User: The target is the BTB domain of human Kelch repeat and BTB domain-containing protein 12.

Target sequence: IDVVLTAEGEKFPCHRLVLAAFSPYFKAMFTCGLLECNQREVILYDITAESVSVLLNYMYNAALEINN

Starting minibinder: SRREIRERLRRILSRVRGLEASIADVFLELIERIDREAAEKFVRALERGDYEEGIEELERYHERYEREDPRQAQLLALLALLARPVLARAAAQ

Computed backbone of the complex, before any changes:
Amino acid sequence: IDVVLTAEGEKFPCHRLVLAAFSPYFKAMFTCGLLECNQREVILYDITAESVSVLLNYMYNAALEINN
Amino acid sequence: SRREIRERLRRILSRVRGLEASIADVFLELIERIDREAAEKFVRALERGDYEEGIEELERYHERYEREDPRQAQLLALLALLARPVLARAAAQ
């Protein structure tokens, strides 16, 4: 666990490599150090915590299937 | 209208085999919250079967908003993130 996504105050511990693999946006974010204090928190706006949970589960399951 | 765009996207997503309803719901939430013009262009491209063009439209609007509206840019990036693997599945059917 090296990054935490926050939506509606709910925290979702994640891995930068997984996010970067699926998103040029996250890849660019992690390479330029724009996170506050180069820290492990990214705040997601205007999206429900439920939707973030669903999206993350999708990405992690897709990552597992690729490696299988 | 946003309702029309959302219903058009719902129909497109219903044709993707094995797509979980919860994933479709995330698409629909995001489509209602991004710039309406971006949403229209994305859905229109998908209706033509131009899945890569649709993703490119999201990326163009992401770049446009990066400085002016970072929250909008974030939503566009999240939609593109979700769309790539899902639409690749659709193209493979």
């Amino acid at each position: 666990i090296d990054v935490v996504l926050t939506a509606e105050g709910e925290k979702f511990p994640c891995h930068r490599l997984v996010l970067a693999a699926f998103s040029p946006y996250f890849k660019a974010m992690f390479t330029c150090g724009l996170l506050e204090c180069n820290q492990r928190e990214v705040i997601l706006y205007d999206i429900t915590a439920e939707s973030v949970s669903v999206l993350l589960n999708y990405m992690y399951n897709a990552a597992l299937e690729i490696n299988n | 209208s946003r309702r029309e765009i959302r219903e058009r996207l719902r129909r497109i997503l219903s044709r993707v085999r094995g797509l979980e309803a919860s994933i479709a719901d995330v698409f629909l939430e995001l489509i209602e919250r991004i710039d309406r013009e971006a949403a229209e262009k994305f859905v229109r491209a998908l209706e033509r079967g131009d899945y890569e063009e649709g993703i490119e439209e999201l990326e163009r609007y992401h770049e446009r908003y990066e400085r002016e509206d970072p929250r909008q840019a974030q939503l566009l990036a999240l939609l593109a993130l979700l769309a790539r693997p899902v639409l690749a599945r659709a193209a493979a059917q």

What is the site like?

Expert: It combines a largely hydrophobic helical surface, including target Phe22, Tyr25, Phe26, Val54 and Tyr58, with a strand and loop running from Val42 to Thr48. All structures and effects here come from comparing computed models, not from measurements. Each variant is built on and compared with the best design so far, called the reference.

User: What does p.Val26Ile/p.Val86Asn do to the binder?

Expert: Binder Val26 touches target Ser51 and Val54, while Val86 rests against target Tyr58. The predicted effect is strongly negative, so the start remains the reference. No reliable bound arrangement emerges; crowding at 26 or added polarity at 86 could be responsible.

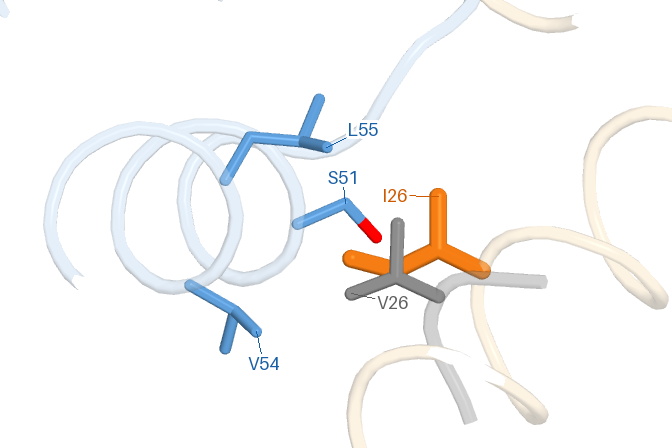
The p.Val26Ile swap, with the old side chain gray, the new one orange, and target Ser51, Val54 and Leu55 blue. These views use one predicted model apiece and draw its polar contacts as dashes; the discussion ignores those that don't recur across predictions.

User: And p.Ile23Val/p.Pro85Ala/p.Ala88Val?

Expert: Binder Ile23 meets target Val54 and Tyr58, Pro85 meets that same tyrosine, and Ala88 has no lasting contact. This variant is predicted to bind far better and becomes the reference. Val23 keeps its partners, Ala85 adds target Phe22, and Val88 reaches target Phe22, Ala62 and Ile66. Removing proline may steady the helix while valine covers more hydrophobic surface, but their contributions cannot be separated.

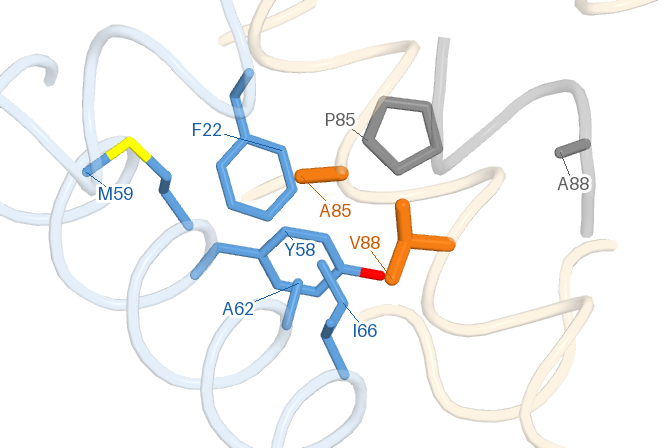
The p.Pro85Ala/p.Ala88Val swaps beside target Phe22, Tyr58, Ala62 and Ile66.

User: What about p.Leu82Ala/p.Arg84Val?

Expert: Binder Leu82 lies against target Leu55 and Tyr58, and Arg84 against target Phe22. The pair is predicted to be harmful and is dropped. Val84 retains its partner, but Ala82 only grazes target Leu55, suggesting that alanine leaves a gap.

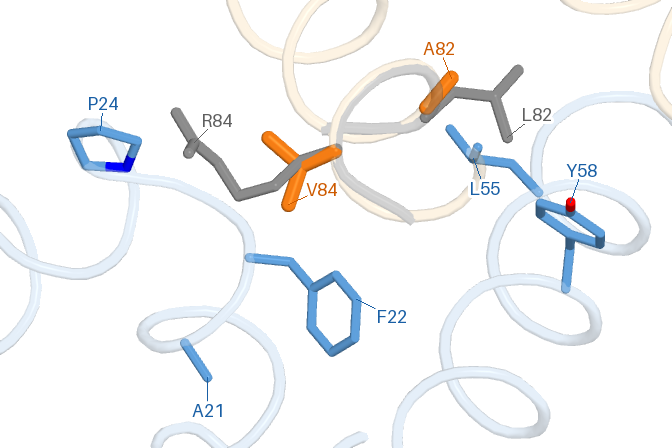
The p.Leu82Ala/p.Arg84Val swaps near target Phe22, Leu55 and Tyr58.

User: How does p.Ser22Arg/p.Gln74Arg/p.Val86Ala fare?

Expert: Binder Ser22 touches target Val54, and Val86 target Tyr58. Gln74 contacts target Leu44 and hydrogen-bonds to Tyr25 and the backbone of Ile43 and Tyr45. The combination is predicted to be harmless but no real gain, so the reference stays. Arg22 and Ala86 keep their partners, while Arg74 gains target Val42 and loses the Tyr45 bond. A new hydrogen bond from binder Glu66 to target Tyr25 may help compensate.

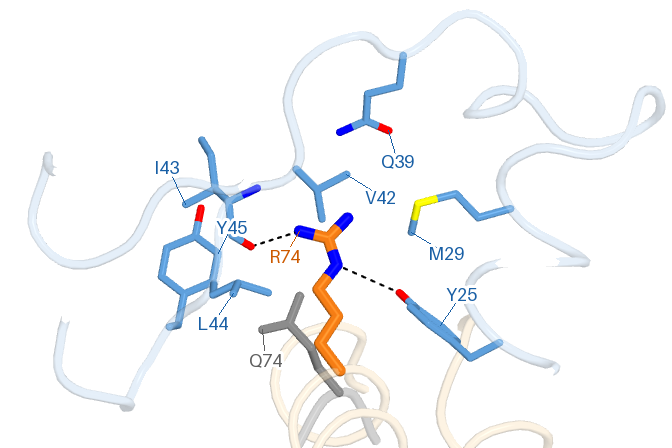
The p.Gln74Arg swap with target Tyr25, Val42, Ile43 and Tyr45.

User: And p.Glu59Val/p.Gln74Arg/p.Val86Ala?

Expert: Binder Glu59 touches target Pro24, with Gln74 and Val86 placed as just described. This is expected to be a much weaker binder and is discarded. Val59 and Ala86 keep their partners; Arg74 forms a salt bridge with target Glu36 but loses the Tyr25 and Tyr45 hydrogen bonds. The contrast with the previous variant suggests a cost from Val59, the absence of Arg22, or both.

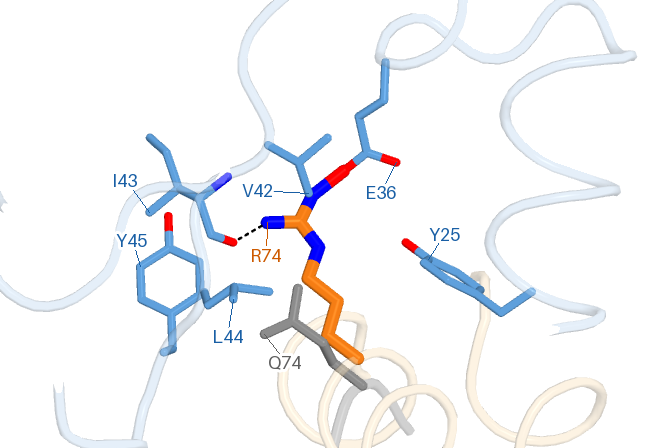
The p.Gln74Arg swap with target Tyr25, Glu36 and Ile43.

User: What happens with p.Val23Met/p.Glu59Met/p.Leu81Met?

Expert: Binder Val23 contacts target Val54 and Tyr58, and Glu59 target Pro24. Leu81 nestles among target Phe22, Ser23, Phe26, Leu55 and Met59. The predicted effect is negative, leaving the reference unchanged. The methionines keep all those partners, but binder Val26, Leu78 and Leu82 lose contacts, perhaps because longer side chains shift the fit.

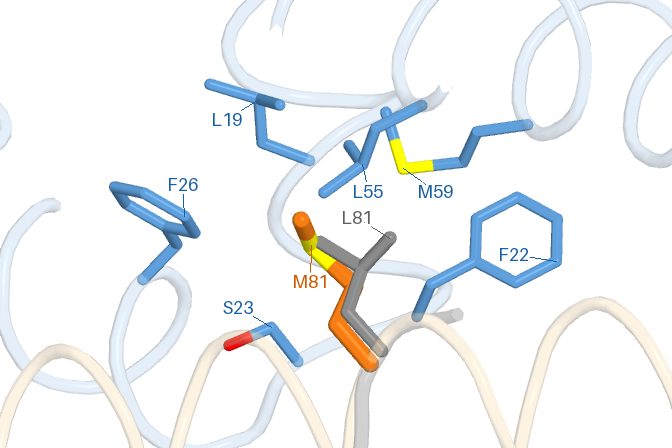
The p.Leu81Met swap among target Phe22, Phe26, Leu55 and Met59.

User: What about p.Gln74Arg/p.Arg89Tyr?

Expert: Binder Gln74 bonds to target Tyr25, Ile43 and Tyr45. Arg89 lies along target Tyr58 and Ala62 and makes a salt bridge with Glu65. The variant is predicted to bind worse and is set aside. Tyr89 keeps those neighbours without the salt bridge, and Arg74 again loses the bond to target Tyr45. Either polar loss could matter.

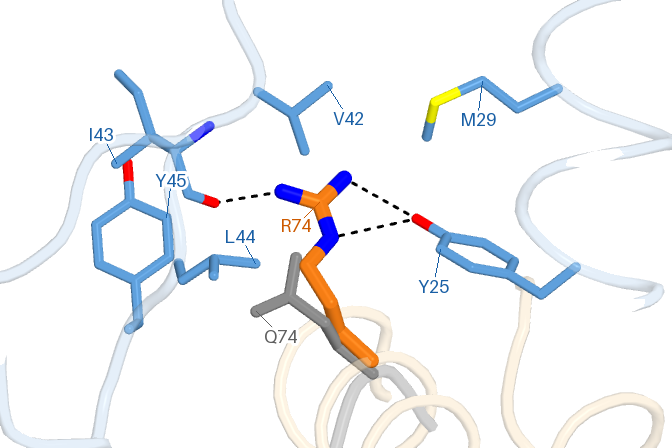
The p.Gln74Arg swap beside target Tyr25, Val42, Leu44 and Tyr45.

User: And p.Leu19Phe/p.Val88Ile?

Expert: Binder Leu19, in a loop, touches target Tyr58, while Val88 meets target Phe22, Ala62 and Ile66. The predicted effect is roughly neutral, so the reference holds. Phe19 only brushes the tyrosine and Ile88 loses target Ala62, possibly offset by a new salt bridge from binder Arg71 to target Asp46.

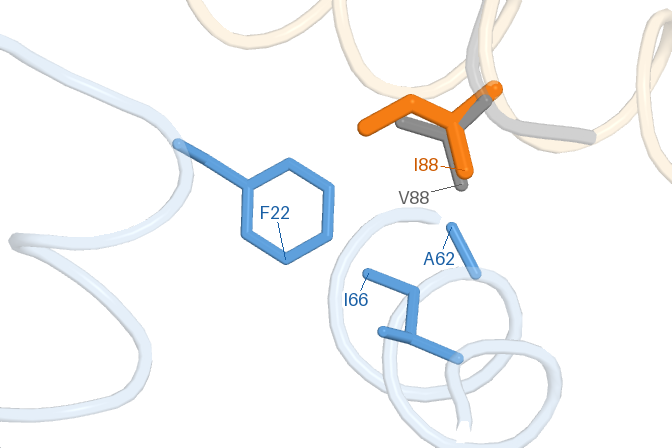
The p.Val88Ile swap near target Phe22, Ala62 and Ile66.

User: How about p.Arg33Glu/p.Glu59Leu/p.Ala85Phe?

Expert: Binder Arg33 hydrogen-bonds to the backbone of target Asp46, Glu59 touches target Pro24, and Ala85 sits against target Phe22 and Tyr58. These swaps are predicted to be very harmful and are dropped. The binder cannot be placed with confidence. Glu33 might repel the aspartate, and Phe85 might be too large for its space.

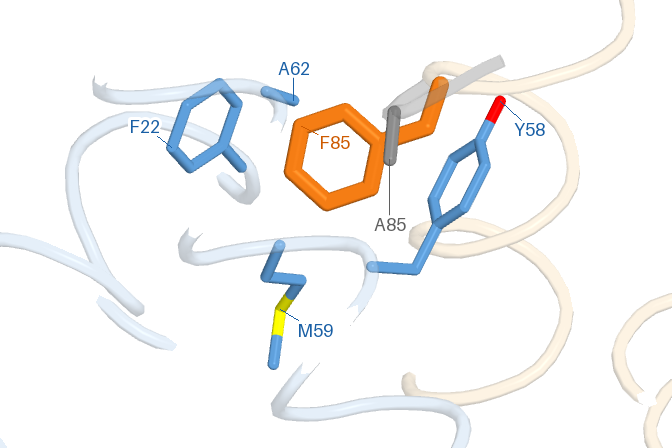
The p.Ala85Phe swap with target Phe22, Tyr58, Met59 and Ala62.

User: What does p.Val23Ile/p.Glu59Phe/p.Gln74Gly do?

Expert: Binder Val23 meets target Val54 and Tyr58, Glu59 meets target Pro24, and Gln74 bonds to target Tyr25, Ile43 and Tyr45. A far weaker binder is expected, so none is kept. The complex is too uncertain to read contacts from, though glycine removes a hydrogen-bonding side chain and may loosen the helix.

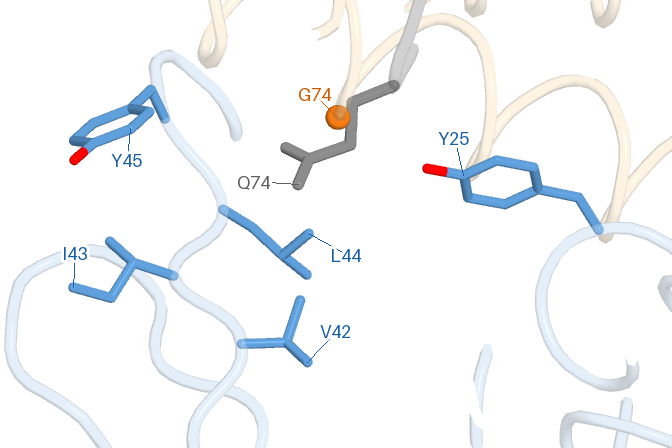
The p.Gln74Gly swap beside target Tyr25, Ile43, Leu44 and Tyr45.

User: And p.Leu78Ser/p.Val88Leu/p.Ala92Ser?

Expert: Binder Leu78 rests on target Phe26 and Ile47, Val88 on target Phe22, Ala62 and Ile66, and Ala92 on target Glu65. The predicted effect is strongly negative, and the reference stays. Ser78 merely skims target Leu55, Leu88 loses target Ala62, and Ser92 shifts to target Ile66. Putting a small polar residue at hydrophobic position 78 is a plausible cause, though not isolated.

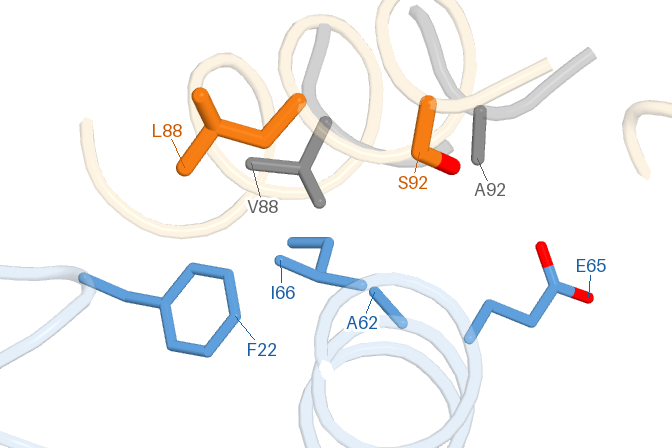
The p.Val88Leu/p.Ala92Ser swaps near target Phe22, Ala62, Glu65 and Ile66.

User: What about p.Glu29Arg/p.Gln74Arg/p.Leu75Ser?

Expert: Binder Glu29 hydrogen-bonds to target Ser51 and the Thr48 backbone, Gln74 to target Tyr25, Ile43 and Tyr45, and Leu75 touches target Asp46. This variant is predicted to bind much worse and is discarded. Arg29 hardly reaches its partners, Arg74 loses the Tyr25 and Tyr45 bonds, and Ser75 disengages. New salt bridges from binder Arg33 and Arg71 to target Asp46 apparently cannot make up the losses.

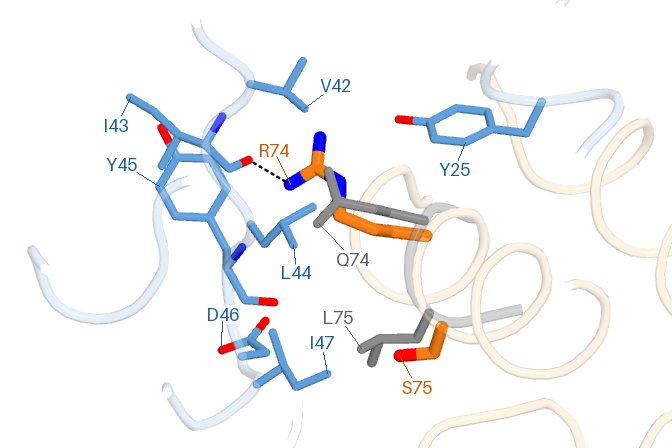
The p.Gln74Arg/p.Leu75Ser swaps with target Ile43, Leu44, Tyr45 and Asp46.

User: How does p.Ser22Trp/p.Leu82Met/p.Ala85Tyr fare?

Expert: Binder Ser22 touches target Val54, Leu82 target Leu55 and Tyr58, and Ala85 target Phe22 and Tyr58. The set is predicted to be very harmful and is not kept. No dependable complex emerges, as with the other variant carrying an aromatic ring at 85. That suggests crowding there, although both include other swaps.

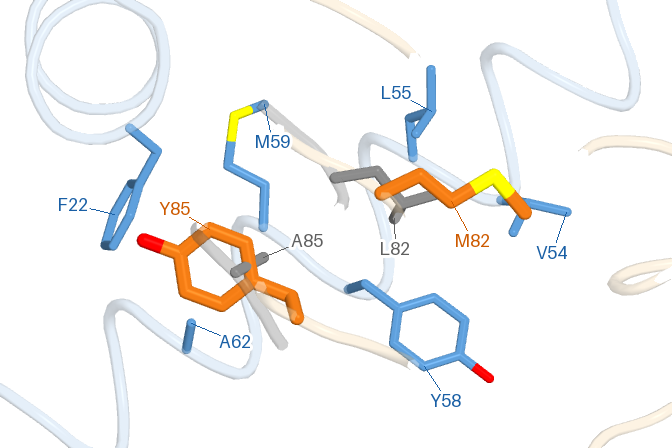
The p.Leu82Met/p.Ala85Tyr swaps among target Phe22, Leu55 and Tyr58.

User: And p.Leu81Met/p.Arg89Met?

Expert: Binder Leu81 sits among target Phe22, Ser23, Phe26, Leu55 and Met59, while Arg89 meets target Tyr58, Ala62 and Glu65. The predicted effect is slightly positive, making this the reference. Met81 loses target Leu55; Met89 gives up the salt bridge but adds target Asn61. Flexible nonpolar chains may suit this surface, and the bridge appears dispensable.

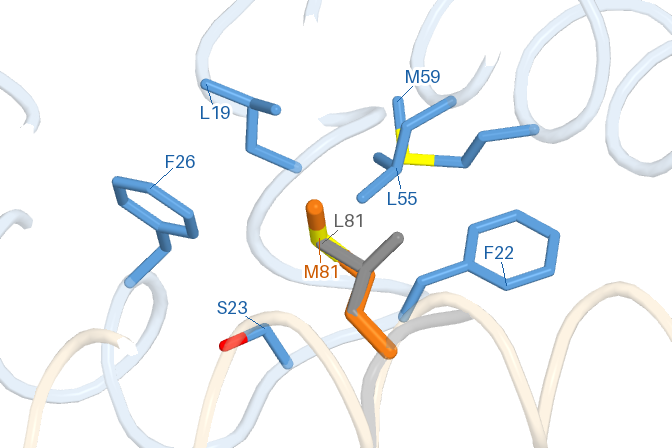
The p.Leu81Met swap with target Leu19, Phe22, Phe26 and Met59.

User: What happens with p.Ser22Glu/p.Ile31Ser/p.Tyr51Met?

Expert: Binder Ser22 touches target Val54, whereas binder Ile31 and Tyr51 make no lasting contact across the interface. This is expected to be a slightly stronger binder and becomes the reference. Glu22 keeps the same partner and the others stay unengaged, so the contacts do not explain the gain.

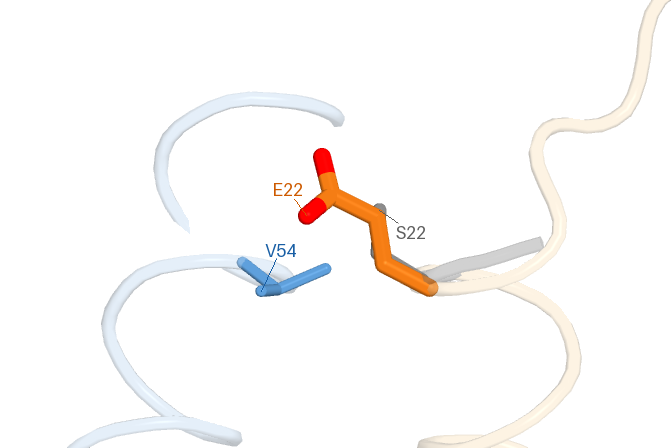
The p.Ser22Glu swap beside target Val54.

User: How about p.Arg84Phe/p.Val88Trp?

Expert: Binder Arg84 now touches target Phe22 and Pro24, and Val88 target Phe22, Ala62 and Ile66. The variant is predicted to bind worse and is dropped. Phe84 loses target Pro24, Trp88 loses target Ala62, and binder Glu29 loses its bond to target Thr48. The large rings may push the binder out of position.

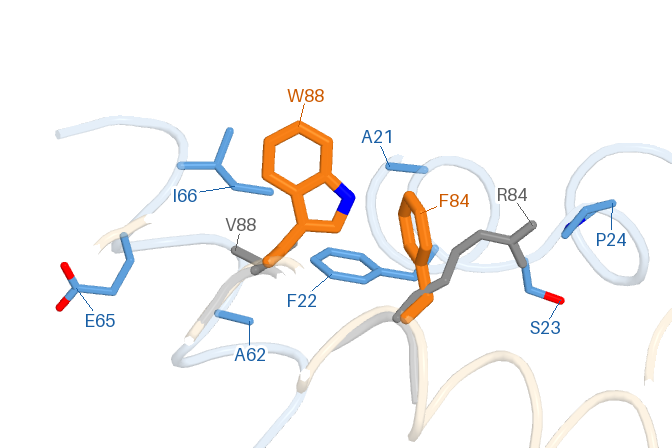
The p.Arg84Phe/p.Val88Trp swaps near target Phe22, Pro24, Ala62 and Ile66.

User: And p.Glu20Pro/p.Ile34Val/p.His62Val?

Expert: Binder loop residues Glu20 and Ile34 have no regular target partner, while His62 leans on target Tyr25. The swaps are predicted to be slightly helpful and are carried forward. Pro20 reaches target Tyr58, Val62 keeps target Tyr25, and Val34 stays unengaged. The added contact or a stiffer loop may outweigh the loss of binder Gln74's hydrogen bond to target Tyr25.

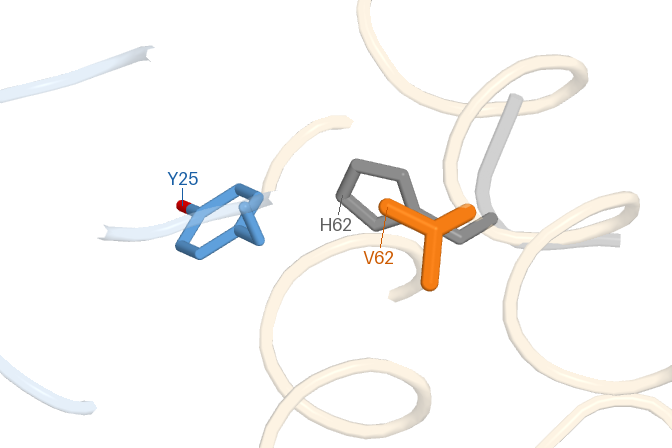
The p.His62Val swap beside target Tyr25.

User: Which design comes out best overall?

Expert: That latest reference, which has a confidently modelled interface and is predicted to bind far better than the start.

Its sequence: SRREIRERLRRILSRVRGLPAEVADVFLELSERVDREAAEKFVRALERGDMEEGIEELERYVERYEREDPRQAQLLALLAMLARAVLVMAAAQ

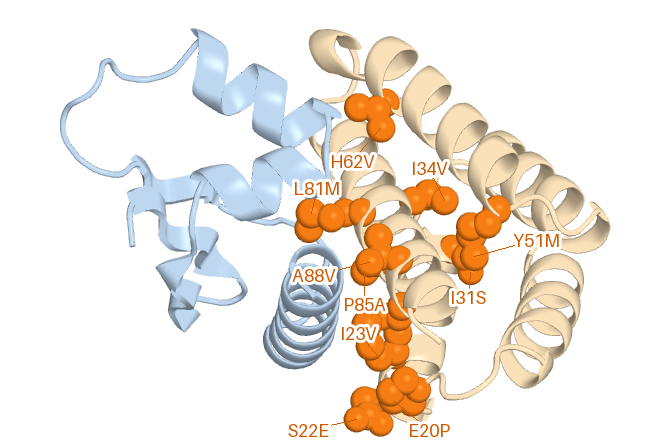
The whole final complex, with the target pale blue, the binder pale orange, and side chains that differ from the start as orange spheres.

User: So what does this target want from a binder?

Expert: The predictions favor a closely fitted hydrophobic face, though the grouped swaps make each position's role an inference. Binder Leu78, Met81 and Leu82 supply substantial nonpolar side chains around target Phe22, Phe26, Ile47 and Leu55. Beside them, the preference is for small Ala85, compact Val88 and flexible Met89, with binder Pro20, Val23, Val26 and Val86 covering target Val54 and Tyr58.

Along the target's strand and loop, they favor hydrogen bonds: binder Gln74 to the backbone of target Ile43 and Tyr45, Arg33 to that of target Asp46, and Glu29 to nearby target Ser51. Arginine at binder position 74 is tolerated in only one combination, and every variant replacing binder Glu59 is predicted to bind worse, for unclear reasons.

They argue against aromatic bulk at binder positions 85 and 88, shrinking Leu78 or Leu82, and counting on new salt bridges to replace lost hydrogen bonds and packing.